The antibody Fv covered a patch on an HNH endonuclease from Bacteroidales, formed by the N-terminal strand, a loop of aromatic and acidic residues, and a stretch near the C-terminus. All structures and binding effects were computed, and none was measured.

Target: MAYFIKNLQEGSRPAPIGYSSWIDYWERKTGRNAPKCHKTGCYEFATDGAHVQLEYGWDEWYIVPLCHKCNMQRGQSFVVEGPLVPVNPNNSIRW

Starting design: VH: EVKLVESEGGLVQPGSSMKFSCTASGFTFDDYAMAWVRQVPGKGLEWVANIRVFFGKTDYLDSLKSRFIISRDNAKNILYLQMSSLKSEDTATYYCARNENAVYLDYWGQGTTLTVSS VL: DIVMTQSQKFMSTSVGDRVSVTCKASQNVKMGLAWYQQKPGQSPKALIYSASFRDSGVPDRFTGSGSGTDFTLTINNVQSEDLAYFCQQHYGNRLTFGGGTKLEIK

Structure prediction before any mutation:
Amino acid sequence: MAYFIKNLQEGSRPAPIGYSSWIDYWERKTGRNAPKCHKTGCYEFATDGAHVQLEYGWDEWYIVPLCHKCNMQRGQSFVVEGPLVPVNPNNSIRW
Amino acid sequence: EVKLVESEGGLVQPGSSMKFSCTASGFTFDDYAMAWVRQVPGKGLEWVANIRVFFGKTDYLDSLKSRFIISRDNAKNILYLQMSSLKSEDTATYYCARNENAVYLDYWGQGTTLTVSS
Amino acid sequence: DIVMTQSQKFMSTSVGDRVSVTCKASQNVKMGLAWYQQKPGQSPKALIYSASFRDSGVPDRFTGSGSGTDFTLTINNVQSEDLAYFCQQHYGNRLTFGGGTKLEIK
């Protein structure tokens, strides 16, 4: 499933207590492995659980696995493959 | 397998109240926004309401928000629609639907029929 | 509210034809539009999301196009089971539908 997303400038937020990383959070929530970046046409290893928002629709936040290069494209819009995992911005805490 | 099952419909008189439930299975209910959509027989689809994943945030069709309440019980995997002050124009088939991350309604129940007539 | 208008309620067509169903938004919704199919006695089924992406298992005879305010669902090789088509915007908080277009197969 493909989505138009905008990368948020929230990449330094710690994962919730009980998760080792945002990729771990995404994998546990989806039941999937995230070996590659989810940006359409990117084949790099996924290293970051990126915080993203849809280009249109609700102002909810989501996690998607990206390589570091794609995650550095903050504020830019691009297409990713899902699933997107919703995240509660108020429950993100520092390690 | 994703399943959405609406509660039994009914025939009620104008001014009555009714509550539909929708039991969800086959997915992590807490992680999905949910919606109600209705359809007058032989007519188009009308979005009624949605309820989001976080903070219980809801949105309603403007003409219905004074009379209809969407809610969810995440512990029981149930979506609700409480309808009050029912009018004949509320006669329709009501569908429970799962919202795929605010993009579209990817799974639908089979629908349940409300008839409001004197 | 974002109003979605499907100006043709009924369209006459024949099996094998190519048909275009249109949908107009009352404001710019970018690519935030979905298309649904409904057969008699059945719940709606998703076809297209984000204007042009097919949902899983949807045949390539269904093509979505457009952006902004004007959108088109193109149906190639119309079949006897093709009945009603609805657009729905998913740009805003409220997921409003168009009025629907029913194909009348001759």

Numbering is sequential along each chain. HC and LC mark the antibody's heavy and light chains; residues without either label belong to the target.

The first trial, HC T28D, scored above the starting design. Neither side chain held a steady contact with the target from this CDR-H1 position, so the contacts did not explain the gain. The replacement was carried forward.

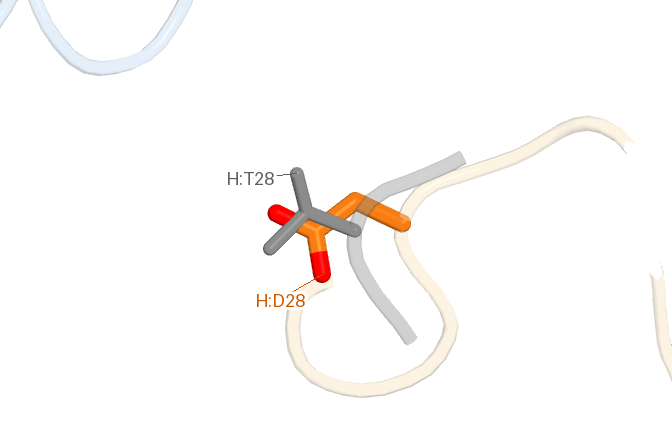
HC T28D, with no target residue near enough to draw; close-ups show the old side chain in gray, the new in orange and target residues in blue. Only one of the repeated predictions is pictured each time, with dashes for its possible hydrogen bonds; some don't hold up in repeat predictions, and the text doesn't count them.

For HC R52K in CDR-H2, the predicted effect was negative. Like arginine, lysine lay against W58 and E60 and formed a salt bridge with D59. With the contacts unchanged, one can only infer that arginine's broad, flat guanidinium better suited this aromatic and acidic site.

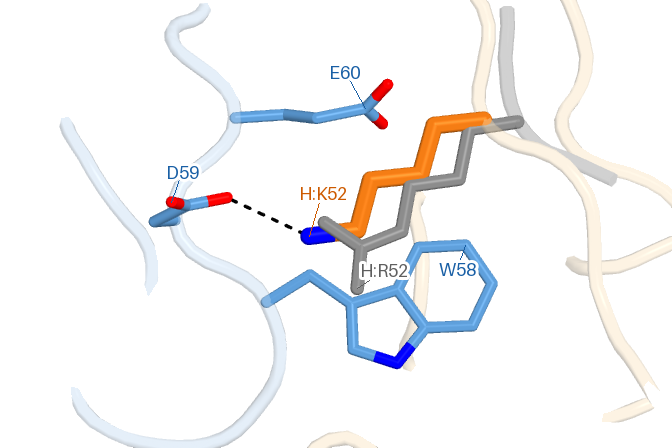
HC R52K with target W58, D59 and E60.

HC A33K was computed to be unfavorable. The CDR-H1 alanine had rested on W58; lysine kept that contact and added a salt bridge to E60. However, HC N50, R52 and N99 all lost their packing on W58, suggesting that the long side chain disturbed the tryptophan's pocket.

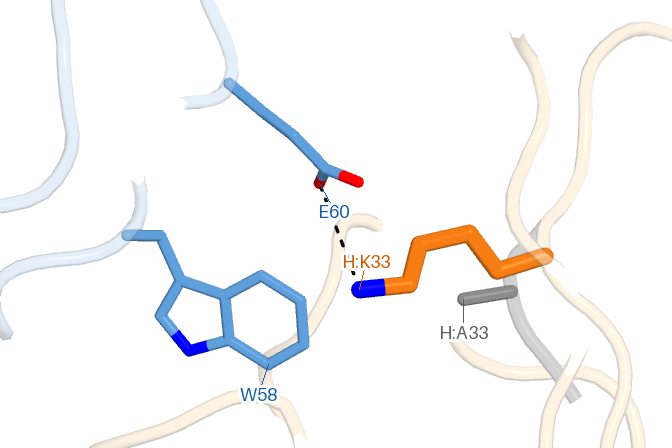
HC A33K with target W58 and E60.

HC N101P + LC M31G scored far above the best design so far, and both replacements were kept. In CDR-H3, proline gave up asparagine's hydrogen bond to Y3 but still packed against Y62. In CDR-L1, glycine only grazed Y56, where methionine had packed. HC E100 and A102 gained packing on Y3, and HC D31 on P86, while losses included the LC K30 salt bridge to E55. A stiffer CDR-H3 or more room near Y56 may have helped, but the trial could not separate them.

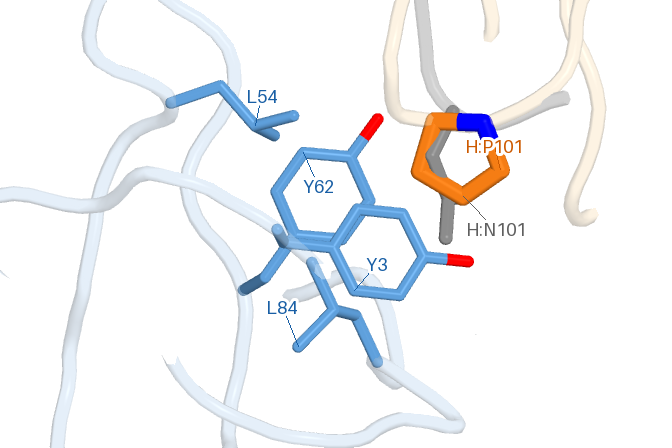
HC N101P with target Y3, L54, Y62 and L84.

LC G32Y left the prediction essentially unchanged and was not kept. Tyrosine reached from CDR-L1 onto F4 and Y56, whereas glycine had hardly met Y56. Backbone hydrogen bonds from CDR-L3 to the target loop were exchanged for others, so gains and losses may have cancelled.

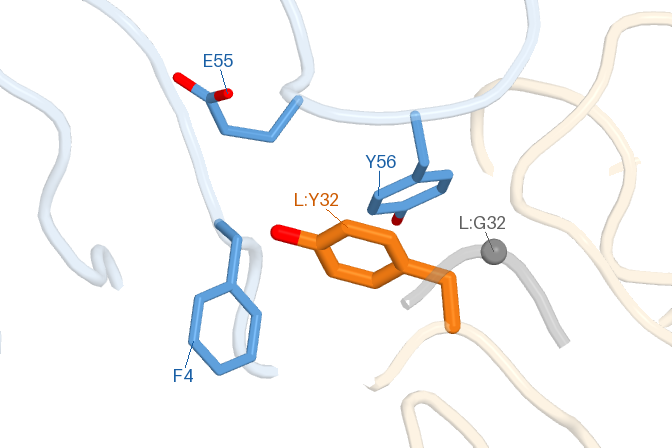
LC G32Y with target F4, E55 and Y56.

HC A33S was likewise computed to be neutral, and alanine stayed. Serine made only a faint contact with W58. Together with the lysine result, this suggested that small size mattered more here than close packing.

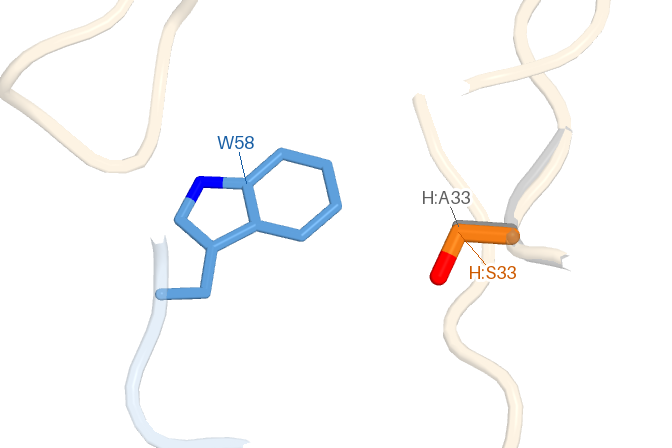
HC A33S with target W58.

The predicted effect of HC P101L was strongly negative. Leucine touched Y3 and L84 as well as proline's partner Y62, yet HC D31 came off P86, HC N99 off W58 and HC E100 lost its packing on Y3. Proline's compact, constrained ring probably supported a loop shape that extra hydrophobic contact could not replace.

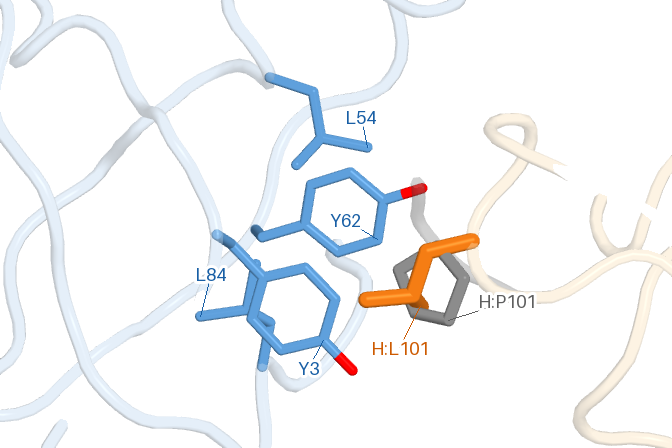
HC P101L with target Y3, L54, Y62 and L84.

LC G31Y scored below the best design so far. The ring packed against F4 and Y56, where glycine had left space, but LC H90 lost its hydrogen bond to the Y56 backbone and HC V103 left G57. Although other contacts formed, bulk here seemed to shift the target loop out of its preferred fit.

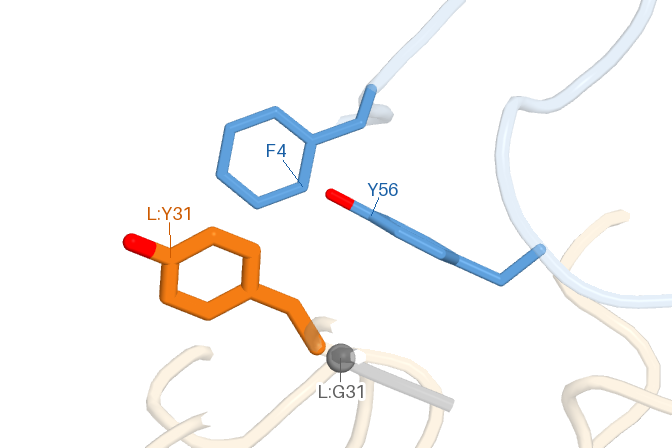
LC G31Y with target F4 and Y56.

HC V103I was computed to be highly unfavorable. Valine in CDR-H3 had nestled against G57 and W58; isoleucine met L54 instead, and HC D31 lost P86. The site was apparently too snug for even one more methylene group.

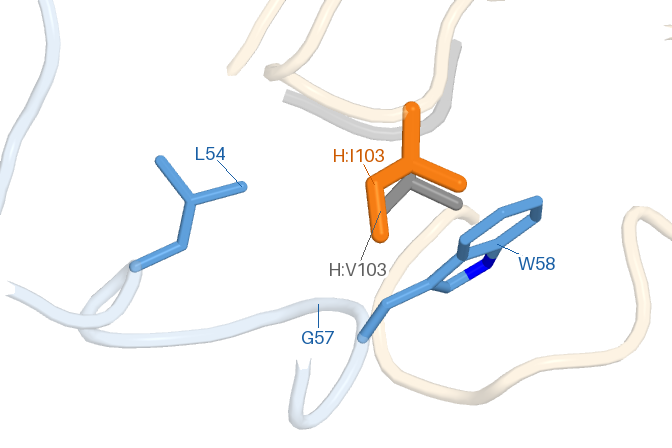
HC V103I with target L54, G57 and W58.

With HC P101Y + LC Y49P, the design scored far below the best so far. No reliable pose emerged, so new contacts could not be read. The pair removed both the proline against Y62 and a framework tyrosine that had packed on M1 and A2 and hydrogen-bonded to the A2 backbone. Either change could have been responsible.

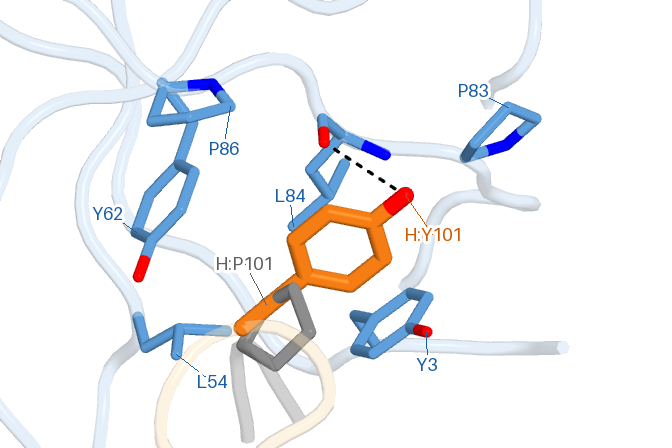
HC P101Y with target Y3, L54, Y62, P83, L84 and P86.

LC Y49L + LC G92D also had a strongly negative predicted effect. Leucine retained M1 but lost A2, having no hydroxyl for the hydrogen bond. In CDR-L3, aspartate only brushed W58, to which the glycine backbone had hydrogen-bonded. HC E100 also lost its packing on M1 and Y3. Both the N-terminal strand and the loop were affected, and neither replacement could be singled out.

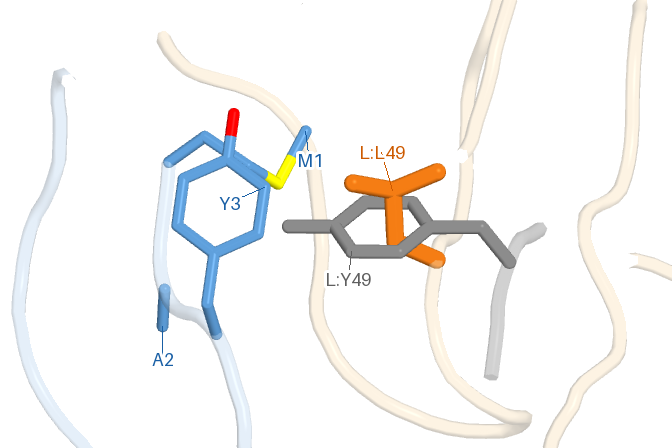
LC Y49L with target M1, A2 and Y3.

HC E100P + LC S50G was computed to be very unfavorable. The CDR-H3 glutamate had lain along M1 and Y3 and hydrogen-bonded to Y3; proline held no stable contact. In CDR-L2, glycine lost serine's marginal contact with Y56. Removing the glutamate's interactions seemed the likelier cause, though it was not tested alone.

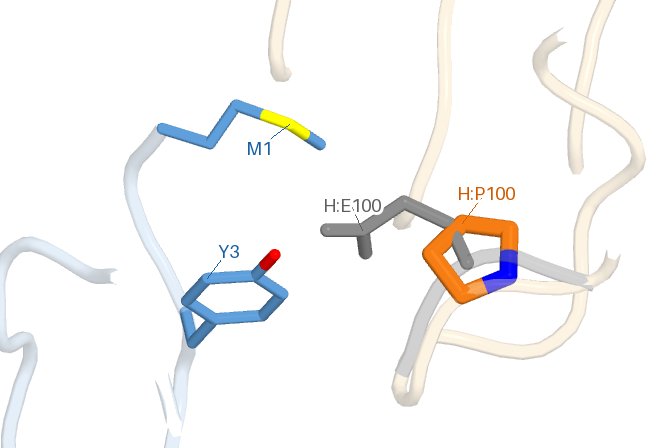
HC E100P with target M1 and Y3.

HC N50H scored below the best design so far. Histidine in CDR-H2 packed against W58 as asparagine had, but the LC G92 backbone hydrogen bond to W58 disappeared. The larger ring may have nudged the tryptophan out of position.

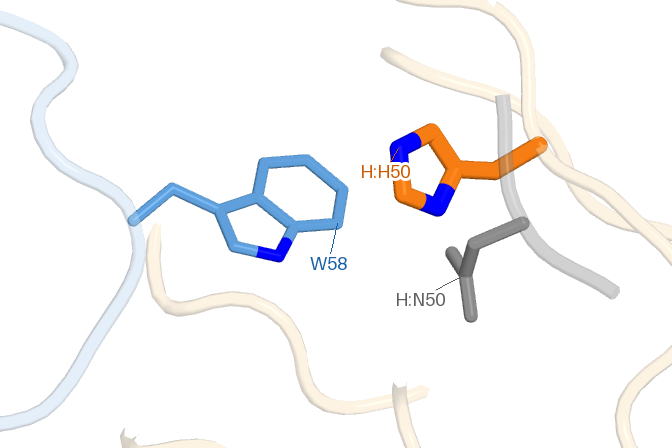
HC N50H with target W58.

For HC V53I, the predicted effect was positive, and the replacement was carried forward. Valine in CDR-H2 had only skimmed E60, whereas isoleucine packed against P86, and HC K57 gained a salt bridge to D59. The added carbon plausibly found room against the nonpolar proline ring, unlike the same replacement at HC 103.

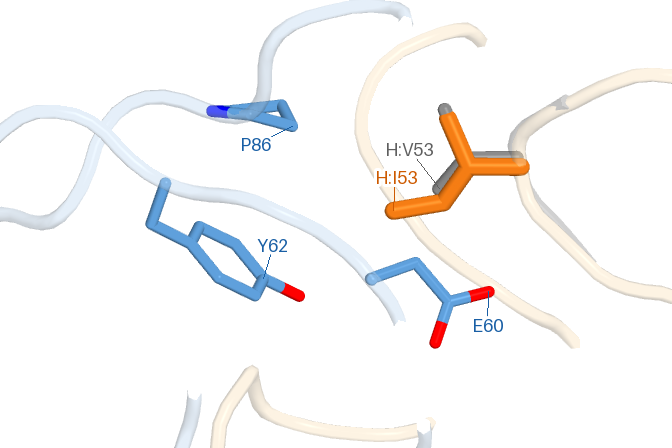
HC V53I with target E60, Y62 and P86.

LC K30D scored about level with the best design so far and was not retained. Both residues lay against Y56 from CDR-L1. The lysine's earlier salt bridge to E55 had already gone, which may explain why reversing the charge mattered little.

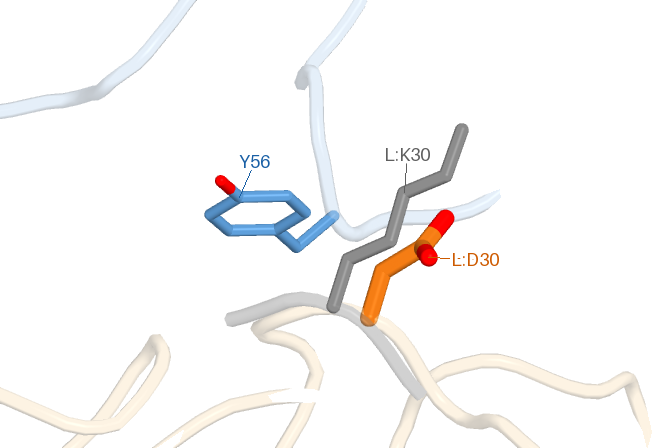
LC K30D with target Y56.

The best design overall was HC T28D + HC V53I + HC N101P + LC M31G, which scored far above the start and had a confidently predicted interface. In this model, HC D28 and D31 formed salt bridges with K29, a possible rationale for the aspartate that was not evident when it was introduced.

Final design: VH: EVKLVESEGGLVQPGSSMKFSCTASGFDFDDYAMAWVRQVPGKGLEWVANIRIFFGKTDYLDSLKSRFIISRDNAKNILYLQMSSLKSEDTATYYCARNEPAVYLDYWGQGTTLTVSS VL: DIVMTQSQKFMSTSVGDRVSVTCKASQNVKGGLAWYQQKPGQSPKALIYSASFRDSGVPDRFTGSGSGTDFTLTINNVQSEDLAYFCQQHYGNRLTFGGGTKLEIK

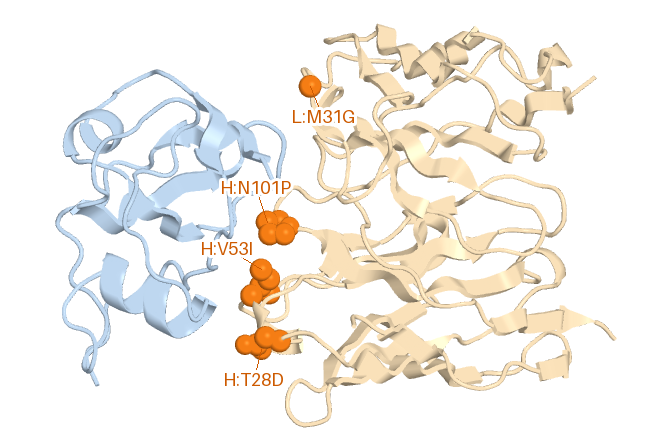
The final complex, with the target in pale blue, the binder in pale orange and side chains that differ from the start as orange spheres.

Overall, the predictions favored a close-fitting pocket around W58, with a small residue at HC 33, asparagine at HC 50 and valine at HC 103. Arginine at HC 52 suited the adjacent D59 and E60. The best design held the N-terminal strand through HC E100 and LC Y49, met Y62 with proline at HC 101, and covered P86 to N90 with hydrophobic HC I53, F54 and F55. It placed acidic residues near K29, and glycine at LC 31 and LC 92 beside the Y56 to W58 loop, while LC 30 and LC 32 tolerated change. The predictions argued against added bulk at HC 33, 50, 101 and 103 or LC 31, and against designs that gave up the hydrogen bonds to A2 and Y3: new contacts often came at the expense of the surrounding fit.